The starting design is a nanobody of 126 residues, modelled against a largely loop-built face of ThiS, a sulfur carrier protein from Pseudomonas. No experimental measurements enter here: every structure and binding effect is a computational prediction.

Target sequence: MIELHINGEAHRLPQPCTLGELLQRLDLQQRRVAAELNGWVIPRSQHGACVLADGDRLELVHAIGGG

Starting binder: QVQLVESGGGLVQAGGSLRLSCAVSGRISSRMFVGWFRQAPGKEREFVAGIILRYNVTYVADSAKGRFTISRDNAKNSVYLQMDSLKPEDTALYYCAALRKGSSPDELREEDYDYWGQGTQVTVSS

Modelled complex:
């Protein structure tokens, strides 16, 4: 059991997961989402390897570019 | 309060490989970012690669992508830069540096880092 703060709201997960797995569970894997983990912007290519920990703070922002 | 000691530099022929090591000691935070910079004579220091210790999240400069791999030893506070397919233009003094608090990857400039090692020389002959 771990607890994350996503965009300021607490979320509890039954087990640790990667950032990529979290985005998939939130149905955001195919979206243009920027992820900031404890102040660090995590490249999309690293989402699958980044294991989230209890107490992590994640900010998810939809990337709004010229398209 | 953090000390960084580089090792593993040397002379290697073009196409060869070297593995640099950065031993990190002192008051270490698991969320600390450890990076490698290099400086050729007469040039500015440039970012090569870095890693966030806790998450093993890595960043690699375009000039090093596909050739250099950064990693860490979980049992030691050591960060490694595996350099493959070396070219003469990789010749430089390589520095290990650390940034304690979280920041944007776009802030990989030398002036933003809190701690620096003494550097280790890498020379690639043709």
């Amino acid at each position: 059991m771990i607890e994350l703060h996503i965009n300021g709201e607490a979320h509890r997960l039954p087990q640790p997961c990667t950032l990529g797995e979290l985005l998939q569970r939130l149905d955001l894997q195919q979206r243009r989402v920027a992820a900031e983990l404890n102040g660090w912007v995590i490249p999309r290519s690293q989402h699958g390897a980044c294991v989230l920990a209890d107490g992590d703070r994640l900010e998810l922002v939809h990337a709004i570019g010229g398209g | 309060q953090v000390q960084l000691v580089e090792s593993g530099g040397g002379l290697v022929q073009a196409g060869g490989s070297l593995r640099l090591s950065c031993a990190v000691s002192g008051r270490i935070s698991s969320r600390m970012f450890v990076g490698w910079f290099r400086q050729a004579p007469g040039k500015e220091r440039e970012f090569v690669a870095g890693i966030i210790l806790r998450y093993n999240v890595t960043y690699v400069a375009d000039s090093a992508k596909g050739r250099f791999t950064i990693s860490r030893d979980n049992a030691k506070n050591s960060v490694y830069l595996q350099m493959d397919s070396l070219k003469p233009e990789d010749t430089a003094l390589y520095y290990c540096a650390a940034l304690r608090k979280g920041s944007s990857p776009d802030e990989l400039r030398e002036e933003d880092y809190d701690y620096w090692g003494q550097g280790t020389q890498v020379t690639v002959s043709s």

Numbering runs sequentially along each chain, without an antibody scheme. In the binder's CDR1, R31 forms a salt bridge with target D56, and F33 rests on target W40. CDR2 supplies most contacts, from I52 on target W40 to Y55 beside target L37 and Y59 against target P43. Each variant is built on, and compared with, the best design so far, called the baseline. Changes are always to the binder.

We begin with Y59F. The tyrosine touches target P43 and hydrogen-bonds to the backbone of target V41. Predicted binding is indistinguishable from the baseline, which stays. Phenylalanine keeps the proline contact but loses the bond, suggesting that the hydroxyl is dispensable here.

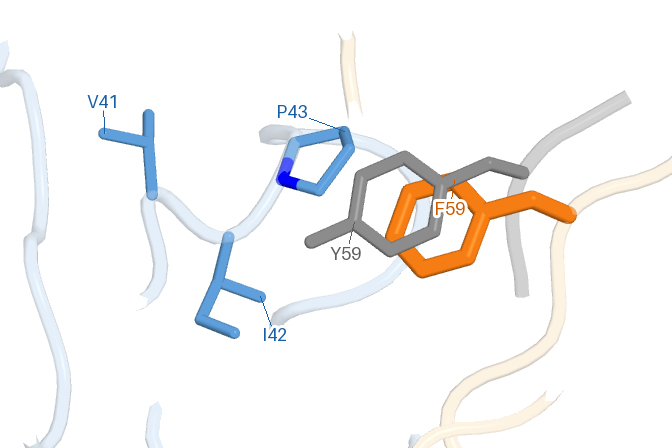
Y59F beside target V41, I42 and P43, with the old side chain gray, the new one orange and target residues blue. The close-ups each come from a single predicted structure, whose polar contacts are dashed; some don't hold up in repeat predictions, and the text doesn't count them.

T58Y replaces a threonine that hydrogen-bonds to target Q46. The predicted interaction is favoured, and this becomes the baseline. Y58 makes a backbone hydrogen bond with Q46 and lies against it, so the gain probably comes from the extra surface a ring covers.

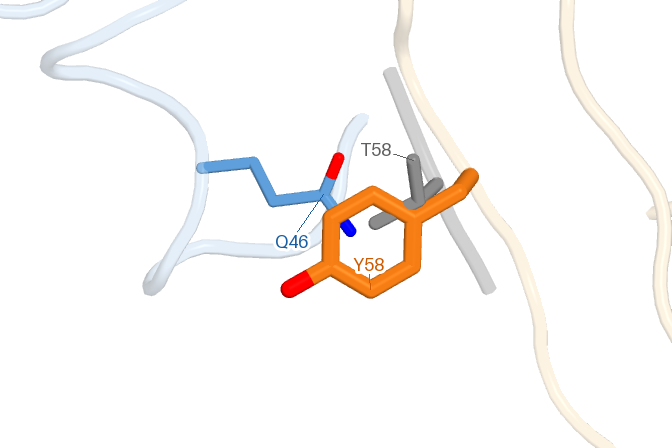
T58Y beside target Q46.

Next come R31K, L108F and D112N. R31 pairs with target D56, while the two CDR3 residues have no lasting contact. This binder is predicted to outperform the baseline, and all three changes carry forward. K31 keeps the salt bridge, N112 stays clear, and F108 reaches target W40. That aromatic contact is a plausible cause, though it is not tested alone.

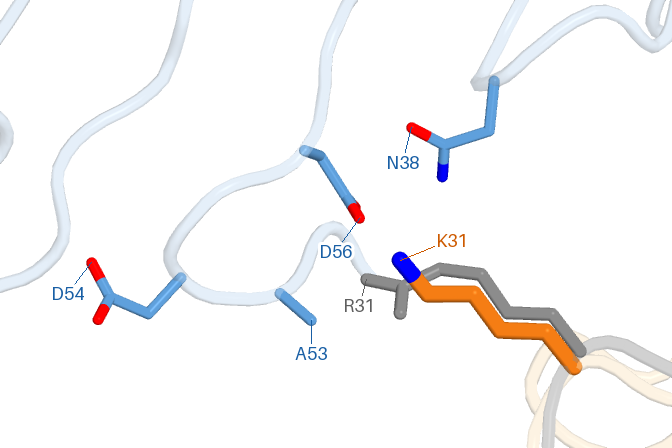
R31K near target N38, A53 and D56.

S104Y alters a CDR3 serine whose backbone bonds to that of target G39. Computed binding is weaker, so serine stays. Tyrosine preserves the bond and adds contact with target V41, which leaves the loss unexplained. An added contact need not be a gain.

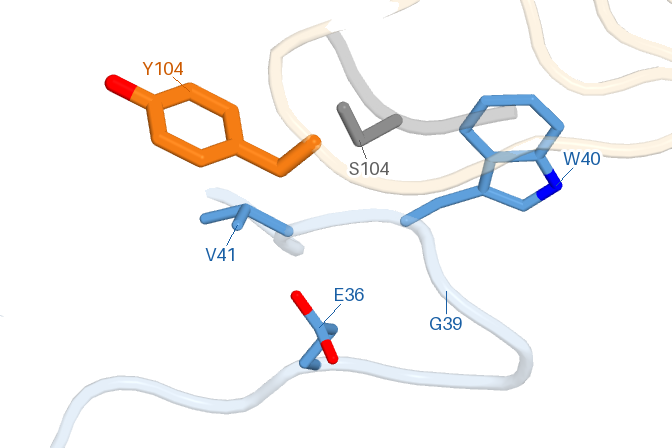
S104Y near target G39, W40 and V41.

Consider N56S, Y58R and Y59F. N56 grazes target Q46, Y58 lies against it, and Y59 meets target W40, V41 and P43. The variant is predicted to underperform and is dropped. S56 still grazes Q46, R58 retains only the backbone bond, and F59 only P43. Since Y59F was neutral earlier, suspicion falls on losing the ring at 58.

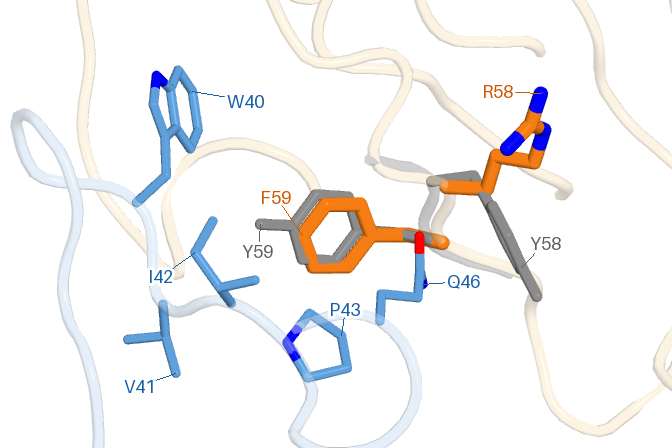
Y59F and Y58R with target W40, P43 and Q46.

Now take I52L, R54Y, Y55H and S103G. I52 sits on target W40, R54 skims target V51 to A53, and S103 skims target G39 and W40. Y55 touches target L37 and C50 and bonds to N38 and D56. In a word, the prediction is better, and all four are kept. L52 stays on W40, with G103 just brushing it. Y54 covers V51 and A53, while H55 keeps L37 and the D56 bond and adds a backbone-to-backbone bond with V51. The smaller ring may let CDR2 settle closer, but the credit is shared.

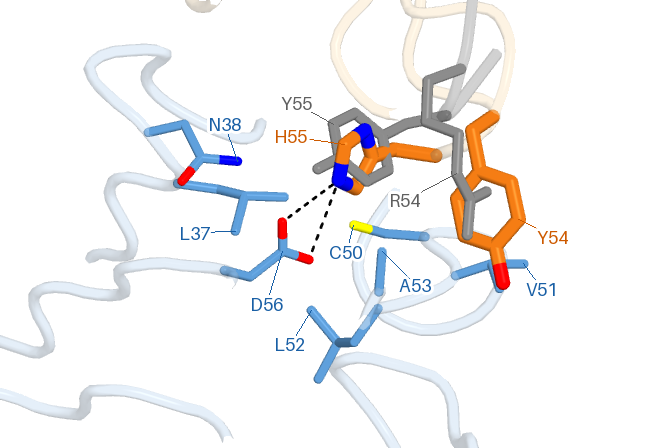
Y55H and R54Y with target L37, V51, A53 and D56.

F33V, Y58Q and F108I exchange three rings, two on target W40 and one on target Q46. The variant is modelled as far looser and is discarded. V33 still reaches W40, I108 does not, and Q58 holds only the backbone bond. Lost aromatic surface is the likely cost.

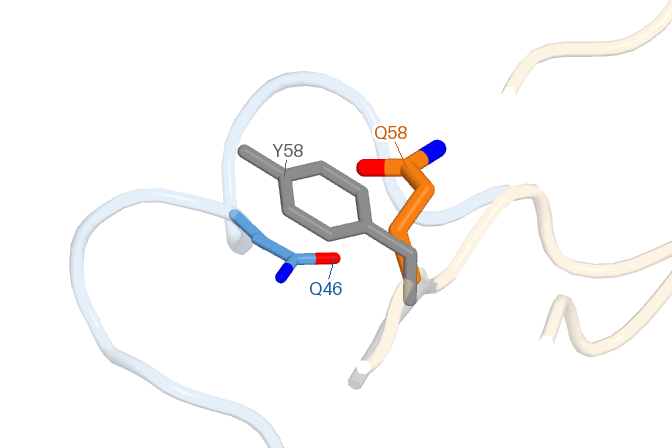
Y58Q beside target Q46.

F33G, Y58D and Y59K also replace rings: F33 and Y59 on target W40, and Y58 on target Q46. The predicted interaction is strongly disfavoured, so the baseline stands. G33 loses contact, D58 keeps just its backbone bond, and K59 touches W40 without bonding to target V41. Binder V57 now reaches W40, apparently too little to make up for the rings.

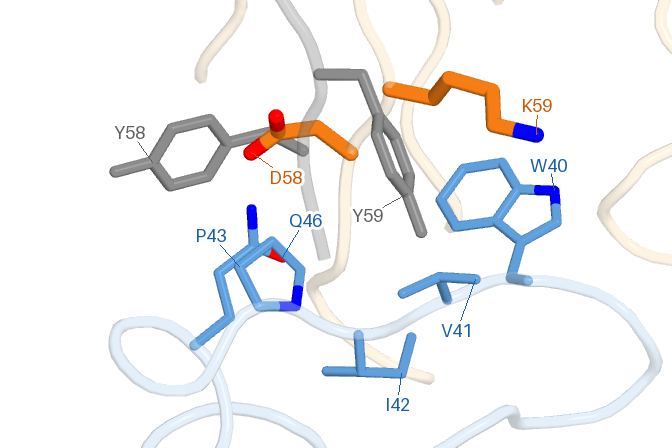
Y59K and Y58D with target W40, V41 and Q46.

S30A changes a CDR1 serine that only brushes target A53. The binder is predicted to match the baseline, and serine is retained. Alanine makes no lasting contact, consistent with a peripheral position.

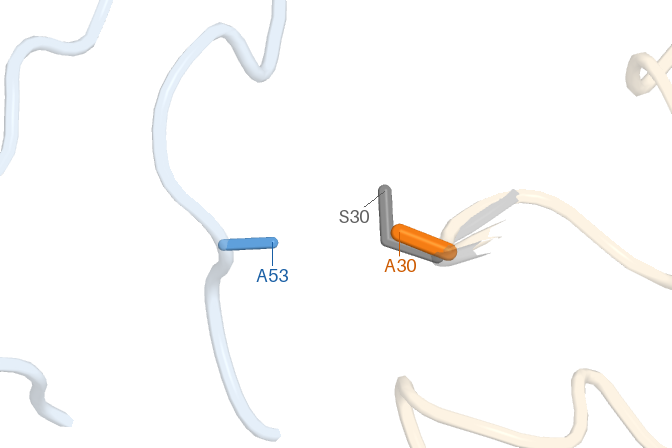
S30A near target A53.

Turn to Y58F, Y59W and P105N. Y58 lies on target Q46, Y59 touches target W40 and bonds to V41, and P105 grazes target G39. Computed binding is stronger, making this the baseline. F58 preserves both Q46 interactions, W59 spans W40 and P43, and N105 stays clear. Elsewhere in the binder, F108 leaves W40, G102 gains a backbone hydrogen bond with it, and S104 bonds to the backbones of G39 and V41. Both the broader ring and a loop freed of proline could contribute.

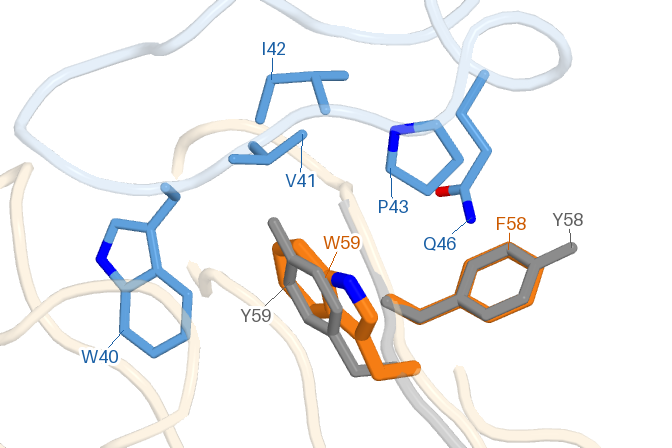
Y59W and Y58F with target W40, P43 and Q46.

Next are Y54R, H55F, W59Y and L99A. Y54 covers target V51 and A53, H55 bonds to target V51 and D56, and W59 and L99 flank target W40. The variant is predicted to underperform by a wide margin and is dropped. R54 gains a salt bridge with D56 and Y59 regains the V41 bond, but F55 loses both hydrogen bonds and A99 leaves W40. The new polar contacts seemingly cannot repay those losses.

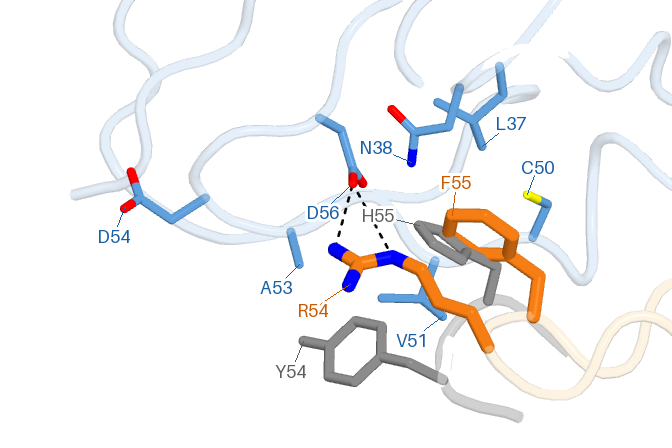
H55F and Y54R with target L37, V51, A53 and D56.

L52I, H55F and F58T alter the residues on target W40, D56 and Q46, respectively. The prediction is much worse, and nothing is kept. The model cannot place this binder reliably, so there are no contacts to interpret. Chemically, phenylalanine cannot replace histidine's side-chain hydrogen bond, and threonine offers no ring.

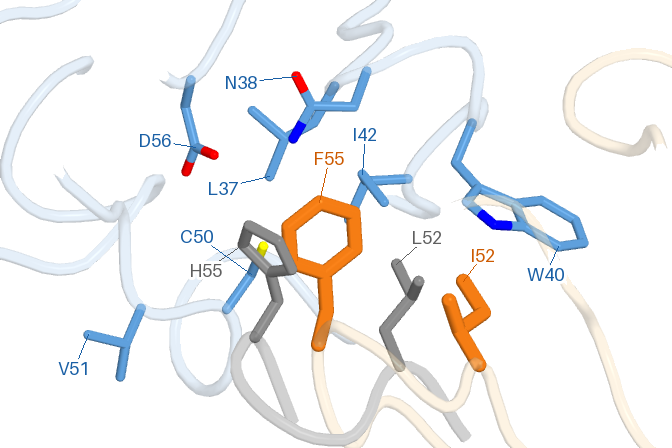
H55F and L52I near target L37, W40 and D56.

Y54I, F58W and S104R change the rings on target V51, A53 and Q46, and the serine bonded to target G39 and V41. Binding is expected to be looser, so the baseline holds. I54 only skims its patch, W58 keeps the Q46 interactions, and R104 trades the V41 bond for simple contact. As with S104Y, bulk at 104 may be unwelcome, though I54 could also be responsible.

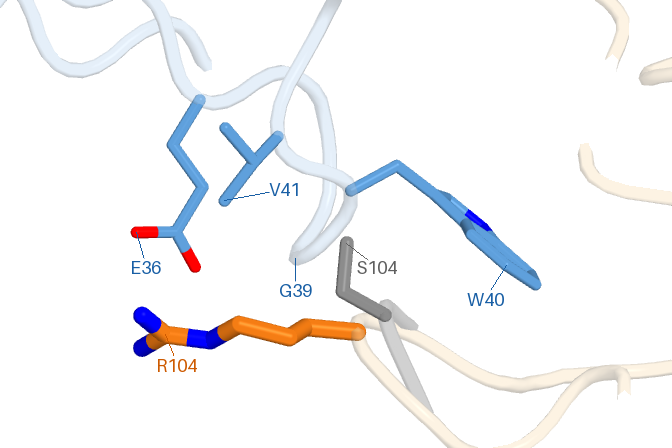
S104R near target G39, W40 and V41.

Consider V57I, F58H, G103L and E107F. V57 touches target I42 and C50, F58 lies on target Q46, G103 skims target G39 and W40, and E107 rests against W40. The modelled interaction is heavily disfavoured, and none is adopted. I57 and H58 add contacts with Q46, F107 stays on W40, and L103 has no lasting contact. However, binder G102 and S104 lose their previous hydrogen bonds, with S104 finding another to G39. Replacing glycine may have reshaped CDR3.

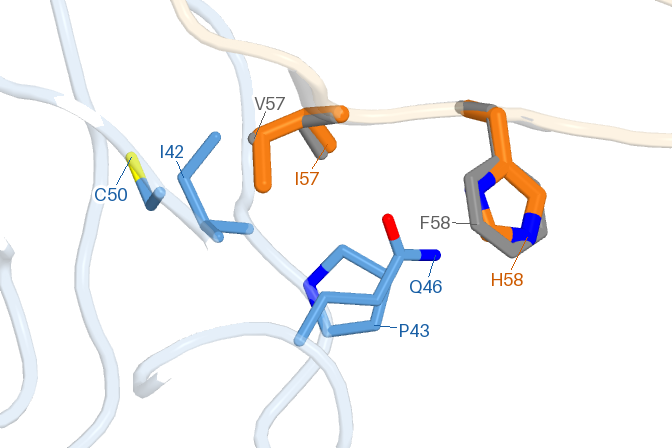
V57I and F58H with target I42, Q46 and C50.

L52K, F58V and G102K replace the leucine on target W40, the ring on target Q46 and the glycine bonded to W40. This binder is predicted to fall far below the baseline and is set aside. No dependable arrangement emerges, so we can only infer that two lysines suit the tryptophan's surroundings poorly, or that the ring is missed.

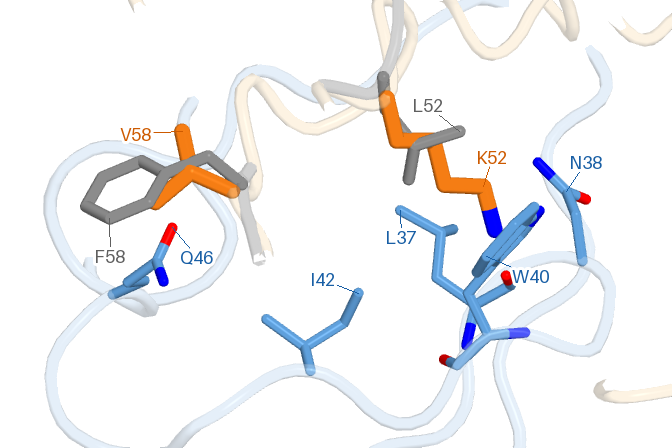
L52K and F58V laid onto the baseline's pose, near target W40 and Q46.

Now take H55L, W59V, G103I and S104M. H55 bonds to target V51 and D56, W59 spans target W40 and P43, and G103 and S104 run beside target G39. Computed binding is far weaker, leaving the baseline unchanged. The binder's position is too uncertain to read contacts, but removing two rings while crowding CDR3 could explain the decline.

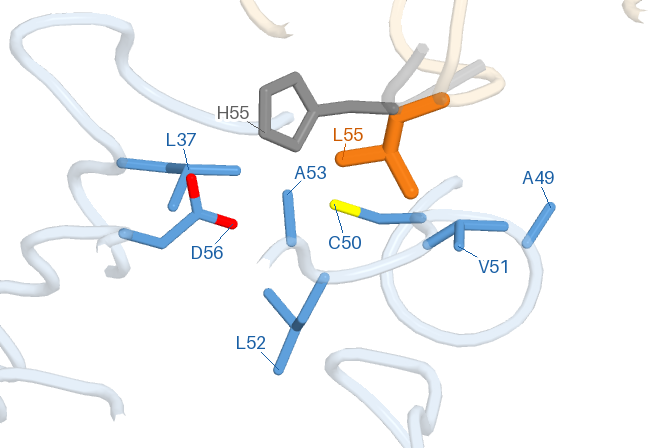
H55L laid onto the baseline's pose, near target L37, V51 and D56.

L52F, G102N, G103A and E107R all alter residues that touch or skim target W40. The variant is predicted to underperform greatly and is not kept. F52 and R107 remain on W40 and A103 grazes it, but N102 loses the backbone bond. Binder F33 and L99 also leave W40, and W59 leaves target P43. Larger side chains may be displacing their neighbours.

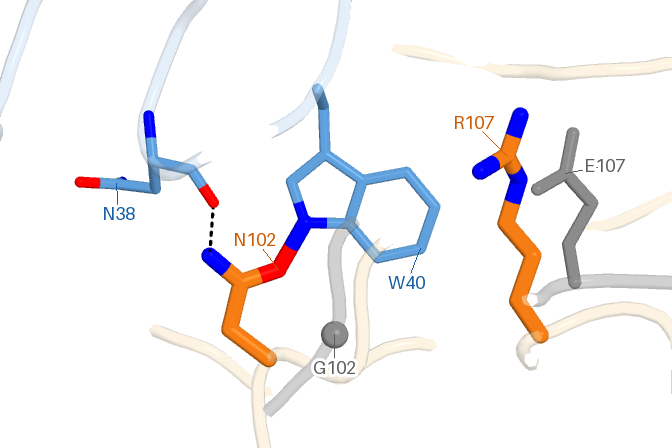
G102N and E107R near target N38 and W40.

The best design overall combines R31K, I52L, R54Y, Y55H, T58F, Y59W, S103G, P105N, L108F and D112N. It is predicted to bind far better than the start, with a confidently modelled interface.

Final binder: QVQLVESGGGLVQAGGSLRLSCAVSGRISSKMFVGWFRQAPGKEREFVAGILLYHNVFWVADSAKGRFTISRDNAKNSVYLQMDSLKPEDTALYYCAALRKGGSNDEFREENYDYWGQGTQVTVSS

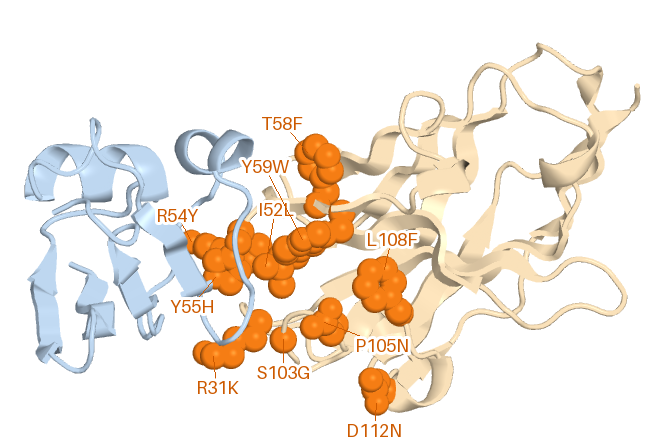
The final complex, with the target pale blue, the binder pale orange and side chains that differ from the start as orange spheres.

For this target, the predictions favour enclosing W40 with binder F33, L52, W59, L99 and E107, a largely hydrophobic set in which W59 also covers target P43. Along CDR2, they favour tyrosine at 54 over target V51 and A53, histidine at 55 bonding to V51 and D56, valine at 57 against I42 and C50, and phenylalanine or tyrosine at 58 against Q46. In CDR3, they favour small residues, G102, G103 and S104, which appear to let the loop hydrogen-bond along target G39 to V41. They disfavour stripping rings from 33, 58 and 59, putting a nonpolar side chain at 55, and adding bulk at 102 to 104. Most of these preferences come from grouped changes, so they are firmer as a pattern than at any single position.